Substitutions in a minibinder against a bacterial nucleoside deaminase

The target is a bacterial nucleoside deaminase.

Target sequence: MKLSDYEYLTLALEEAEQSLIEGTYPIGAIIVDVDGIVVSKGRNRVFSDCDPTAHAEVDAIRRAGKHLLDVEKKKFSKKKDLTLYTTCDVAGL

Starting binder sequence: PKPFAEYTQRELADRVRRERGVTDPEEAVRQAMRIFYAARGIPLPPYFDEYDPKLSLADFLARL

Every structure here, and every gain, loss or lack of change in binding, is computed rather than measured.

Problem: Could changing proline 53 to leucine and leucine 55 to isoleucine boost binding over the starting binder, our first reference?

Solution: Yes, predicted binding rises greatly. The binder keeps its backbone hydrogen bonds from these positions to target Thr86 and Leu84, while its new Leu53 packs against target Thr86 and Thr87. That added packing may explain the gain, though neither substitution is tested alone. This design becomes the reference.

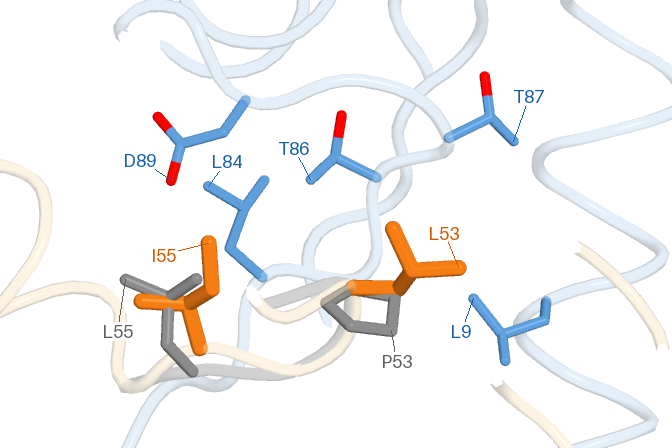
Proline 53 to leucine and leucine 55 to isoleucine near target Leu84, Thr86 and Thr87, with old side chains gray, new ones orange and target residues blue. These views use one predicted model apiece and draw its polar contacts as dashes; a bond that most other predictions lack is treated as absent in the text.

Problem: How do arginine 17 to glycine and leucine 61 to glutamine affect the binder's affinity?

Solution: Predicted affinity decreases, so the reference stands. Glycine gives up the arginine's packing against target Tyr6 and may also loosen the binder's first helix. Binder position 61 only grazes the target with either side chain.

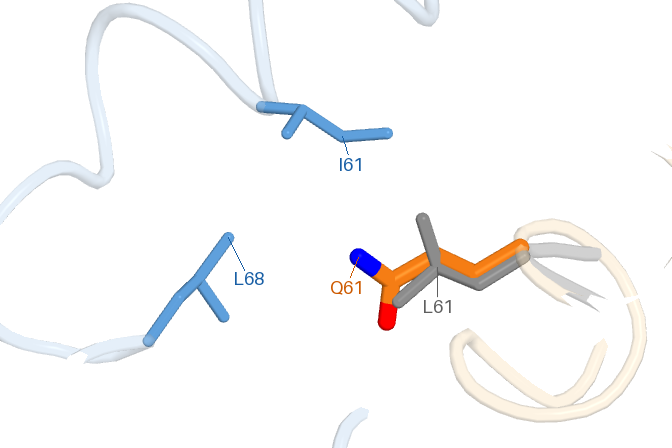
Leucine 61 to glutamine, with target Ile61 and Leu68.

Problem: What do threonine 8 to asparagine, alanine 13 to valine, glutamate 26 to tyrosine and leucine 57 to isoleucine in the binder do to the complex?

Solution: They are predicted to weaken it greatly and are dropped. Binder Val13 lacks the alanine's backbone hydrogen bond to target Tyr6, and binder Gln9 loses its bond to target Pro26. Binder Ile57 trades target Ile61 for Leu84. A new hydrogen bond from binder Tyr26 to target Asp5 apparently cannot compensate.

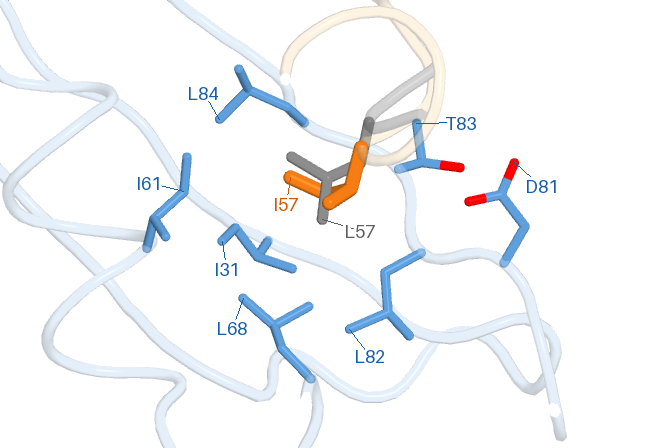
Leucine 57 to isoleucine, with target Ile31, Ile61, Leu82 and Leu84.

Problem: True or false: glutamine 9 to tyrosine and glutamine 31 to glutamate would cost the binder some binding.

Solution: True, predicted binding falls, and the reference stays. Binder Tyr9 adds packing against target Ala16 but forfeits the glutamine's hydrogen bond to the backbone of target Pro26. Binder position 31 makes no lasting contact either way, so the contacts do not settle which substitution is responsible.

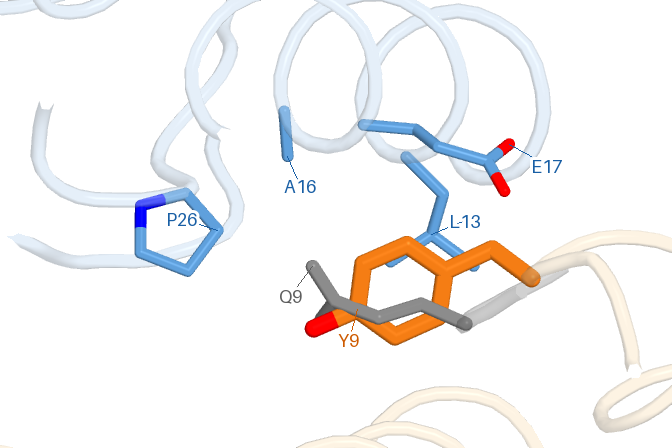
Glutamine 9 to tyrosine, with target Leu13, Ala16 and Pro26.

Problem: Would a binder with aspartate 14 to phenylalanine and isoleucine 55 to phenylalanine bind less well than the reference?

Solution: Yes, it is expected to bind less well and is set aside. Target Tyr6 loses its hydrogen bond with the aspartate side chain and its packing with binder Ala13. These losses seem to outweigh the new packing of binder Phe55 against target Leu84 and Asp89.

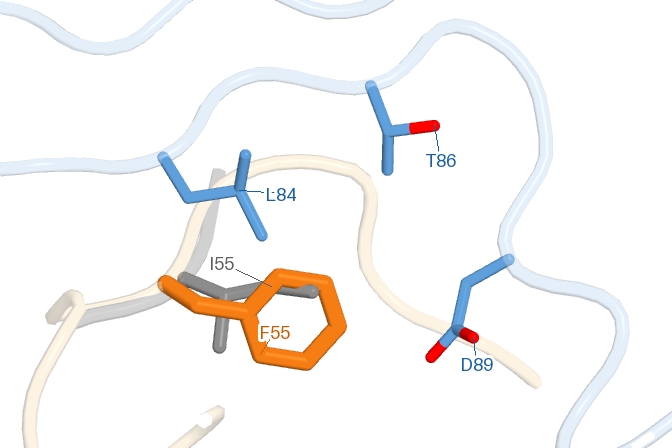
Isoleucine 55 to phenylalanine, with target Leu84, Thr86 and Asp89.

Problem: Could glutamine 9 to glutamate, arginine 10 to serine, glutamate 26 to tyrosine and tyrosine 51 to phenylalanine tighten the binder's hold?

Solution: No, modelled binding drops sharply, and none is kept. Binder Glu9 loses the hydrogen bond to the backbone of target Pro26, which a carboxylate cannot donate. The short serine gives up the arginine's salt bridge to target Glu14 and most of its packing. The new rings gain contacts with target Asp5 and Thr87, apparently too little in return.

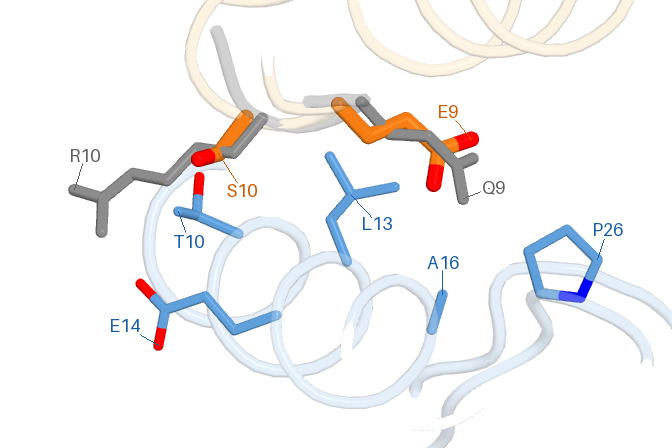
Glutamine 9 to glutamate and arginine 10 to serine, with target Thr10, Leu13, Glu14 and Pro26.

Problem: What is the effect on the binder's affinity of glutamine 9 to tyrosine, methionine 33 to arginine, proline 45 to aspartate and phenylalanine 48 to tyrosine?

Solution: Predicted affinity increases, and this design becomes the reference. Where methionine packed against target Thr87, binder Arg33 hydrogen bonds to that residue's backbone and rests against target Cys88. Binder Tyr48 newly reaches target Cys88 and Leu93, while binder Asp45 lets go of Cys88. Binder Tyr9 lies against target Leu13 and Ala16, with a backbone hydrogen bond to target Glu17. Since Tyr9 also appears in an earlier losing design, the contacts around target Cys88 may matter more, but no substitution is isolated.

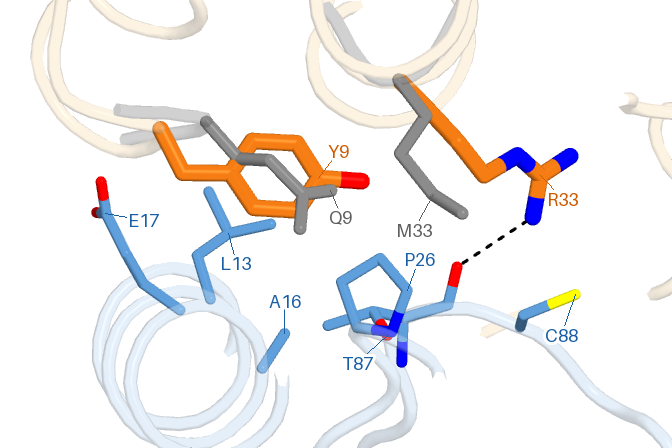
Glutamine 9 to tyrosine and methionine 33 to arginine, with target Leu13, Ala16, Glu17, Thr87 and Cys88.

Problem: What do tyrosine 9 to arginine and leucine 53 to glutamine in the binder do to the strength of the complex?

Solution: They weaken it severely in the prediction, leaving the reference in place. No reliable bound arrangement emerges, so the new contacts are unknown. The tyrosine packed against target Leu13 and Ala16 and the leucine against target Thr86, surfaces that may suit more polar replacements poorly.

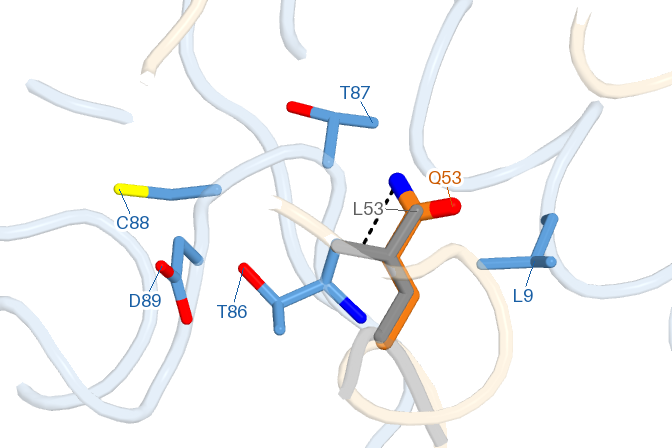
Leucine 53 to glutamine, with target Leu9, Thr86 and Thr87.

Problem: True or false: tyrosine 9 to arginine, phenylalanine 36 to glutamate, aspartate 52 to asparagine and leucine 57 to isoleucine would cost the binder some binding.

Solution: True, the predicted loss is large, and all are discarded. The binder cannot be placed with confidence. In the reference, its Tyr9 and Phe36 cover target Leu13, Ala16, Leu20 and Pro26, so putting charges on this nonpolar surface is a plausible cause.

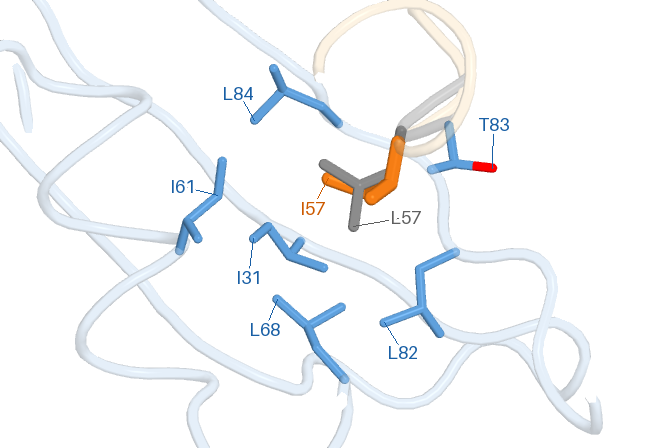
Leucine 57 to isoleucine, with target Ile31, Ile61, Leu68 and Leu82.

Problem: Would a binder with phenylalanine 36 to glutamate and tyrosine 51 to glutamate bind less well than the reference?

Solution: Yes, far less well by prediction, so the reference holds. Binder Glu36 loses the ring's packing against target Glu17, Leu20 and Pro26, and its negative charge probably repels that nearby glutamate. Binder Tyr37 also loses its hydrogen bond to target Pro26. Binder Glu51 gains one to the backbone of target Asp89, making position 36 the likelier culprit.

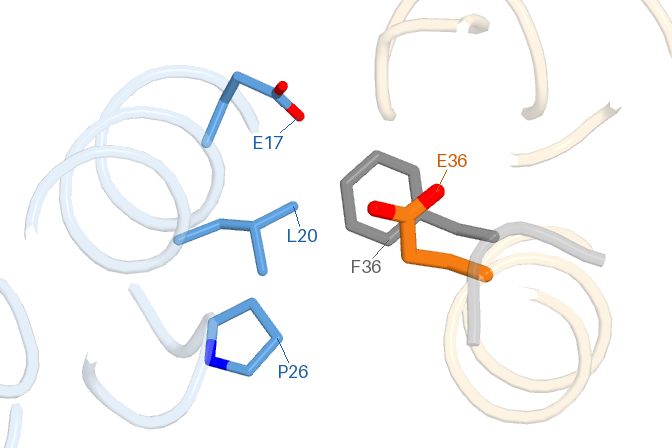
Phenylalanine 36 to glutamate, with target Glu17, Leu20 and Pro26.

Problem: Could tyrosine 9 to leucine, alanine 13 to valine, phenylalanine 36 to glycine and tyrosine 37 to alanine boost the binder's affinity?

Solution: No, computed affinity falls steeply, and the design is dropped. Without their rings, binder positions 36 and 37 no longer hold target Pro26, and binder Ile42 leaves it too. Binder Leu9 retains only target Leu13, which binder Val13 now also touches. Uncovering the patch around the target's Pro26 probably does much of the harm.

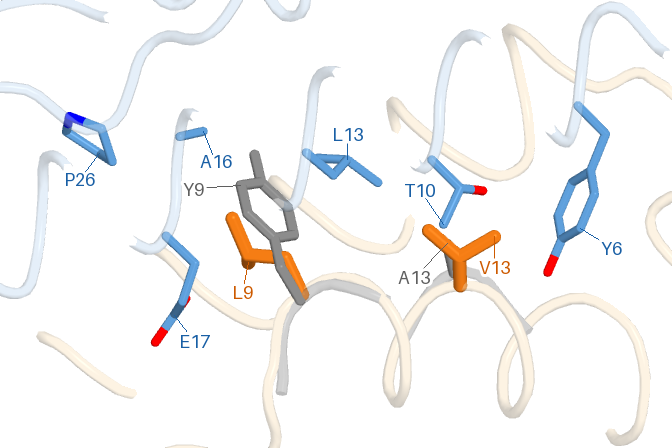
Tyrosine 9 to leucine and alanine 13 to valine, with target Tyr6, Leu13, Ala16 and Glu17.

Problem: How does the binder's affinity respond to alanine 13 to leucine, arginine 17 to glutamate, proline 25 to glycine and arginine 40 to glycine?

Solution: Predicted affinity decreases greatly, and the reference remains. The modelled complex is too uncertain to show new contacts. Binder Ala13, Arg17 and Pro25 all pack against target Tyr6 in the reference, so changing their size, charge and flexibility together may dismantle the pocket for that ring.

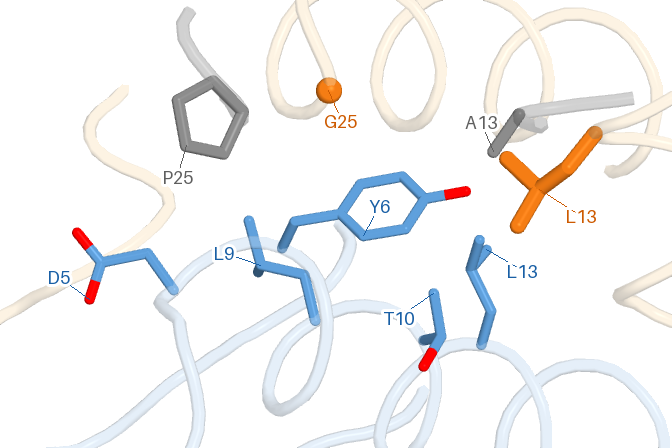
Alanine 13 to leucine and proline 25 to glycine, with target Asp5 and Tyr6.

Problem: What do leucine 53 to glutamine and phenylalanine 60 to isoleucine in the binder do to the complex?

Solution: They are expected to weaken it greatly and are not kept. No trustworthy structure results. The leucine rested against target Thr86, and the phenylalanine spanned target Glu57, Ile61, Leu84 and Ala91, which the smaller isoleucine may not manage. Both designs with binder Gln53 fare badly, though neither tests it alone.

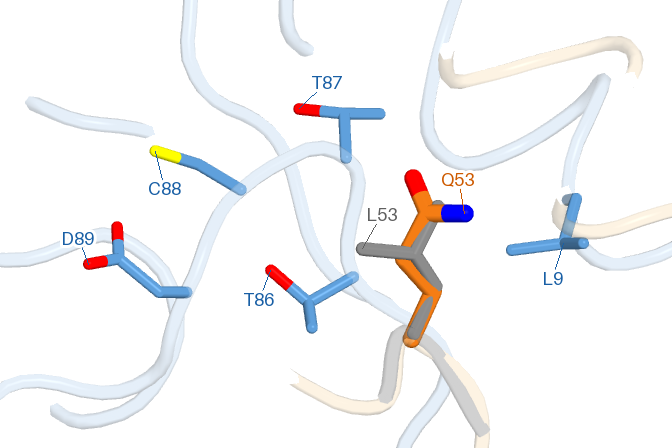
Leucine 53 to glutamine, with target Thr86, Thr87 and Cys88.

Problem: True or false: arginine 33 to serine, isoleucine 55 to valine, serine 56 to threonine and arginine 63 to glutamate would cost the binder some binding.

Solution: True, binding is predicted to fall, so the reference stands. Binder Ser33 loses the hydrogen bond to target Thr87 and the packing against target Cys88, presumably because it is too short. Binder Glu63 cannot keep the salt bridge to target Asp89. Binder Val55 preserves the backbone pairing with target Leu84, and binder position 56 stays peripheral.

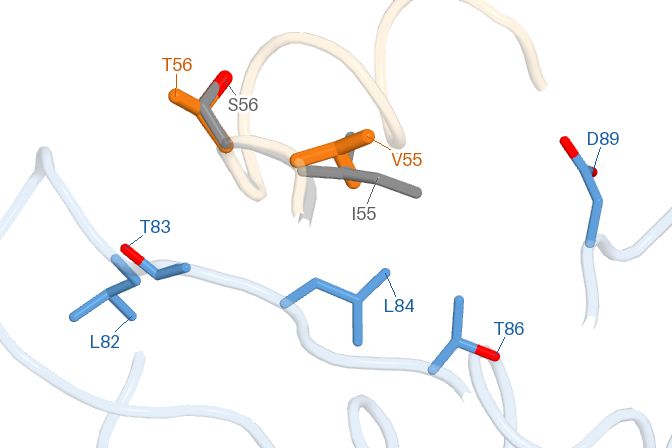
Isoleucine 55 to valine and serine 56 to threonine, with target Leu82, Thr83 and Leu84.

Problem: Would a binder with arginine 10 to lysine and arginine 63 to serine bind less well than the reference?

Solution: No, it is predicted to bind about as well, and the reference is unchanged. Lysine, also long and positive, packs against target Thr10 as arginine did. Binder Ser63 gives up the salt bridge to target Asp89, suggesting that this pairing contributes little.

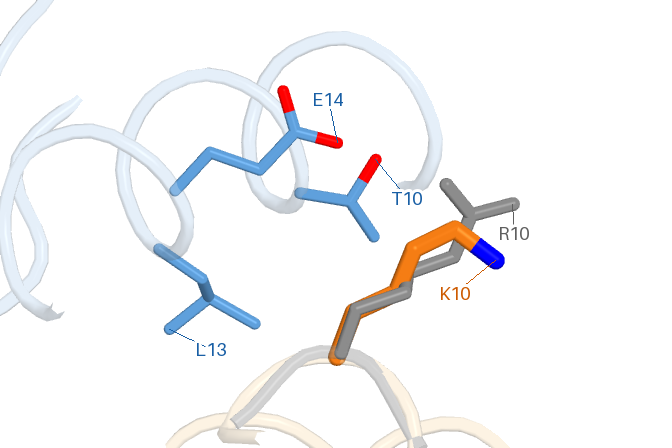
Arginine 10 to lysine, with target Thr10, Leu13 and Glu14.

Problem: Could aspartate 14 to leucine, valine 29 to leucine, arginine 33 to glutamine and arginine 63 to alanine improve the binder's grip?

Solution: No, predicted binding is much weaker, and none is adopted. Binder Leu14 loses the aspartate's hydrogen bonding to target Tyr6, although binder Leu29 now touches that ring. Binder Gln33 still bonds to the backbone of target Thr87, and the salt bridge lost at binder position 63 already appears dispensable. Suspicion therefore falls mainly on the change at position 14.

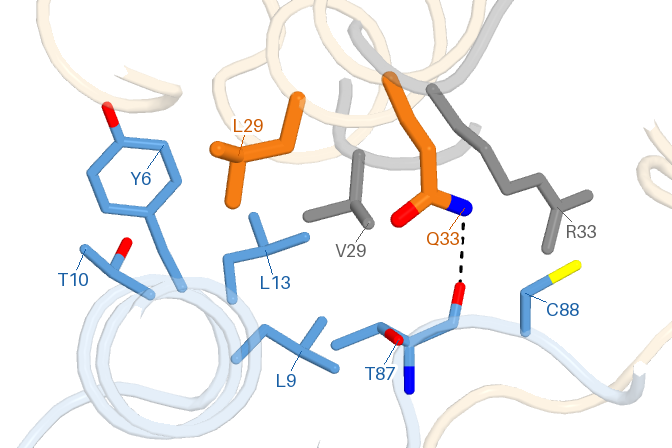
Valine 29 to leucine and arginine 33 to glutamine, with target Tyr6, Leu9, Leu13 and Thr87.

The best design overall carries glutamine 9 to tyrosine, methionine 33 to arginine, proline 45 to aspartate, phenylalanine 48 to tyrosine, proline 53 to leucine and leucine 55 to isoleucine. It is predicted to bind far better than the starting binder, through a confidently modelled interface.

Final binder sequence: PKPFAEYTYRELADRVRRERGVTDPEEAVRQARRIFYAARGIPLDPYYDEYDLKISLADFLARL

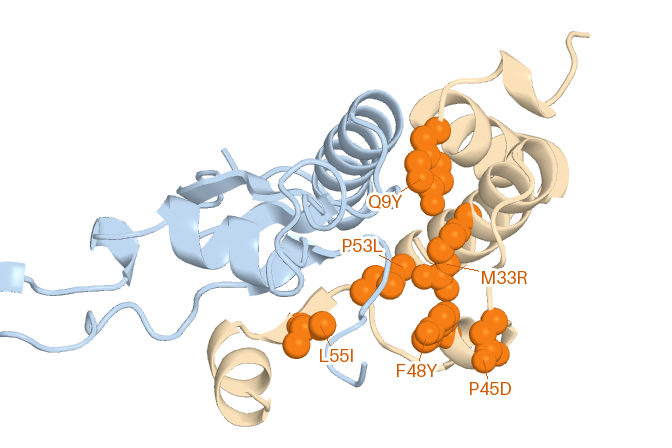
The whole final complex, with the target pale blue, the binder pale orange and side chains that differ from the start as orange spheres.

The predictions favor a binder whose positions 53, 55 and 57 pair backbones with target Thr86, Leu84 and Leu82 and carry leucine, isoleucine and leucine, with binder Phe60 covering the neighboring nonpolar surface. They favor aromatic rings at binder positions 36 and 37 over target Pro26, and the binder's small Ala13, hydrogen-bonding Asp14, long Arg17 and rigid Pro25 around target Tyr6. The target loop at Thr87 and Cys88 appears to suit a long hydrogen-bond donor at binder position 33 with tyrosine at 48. Binder position 10 seems to accept lysine or arginine, and 63 tolerates serine.

Because the substitutions come in groups, advice on any single position is an inference. With that caution, the predictions favor avoiding charge at binder positions 9 and 36, glutamine at 53, removal of the rings at 36, 37 and 60, and changes that disturb the pocket around target Tyr6.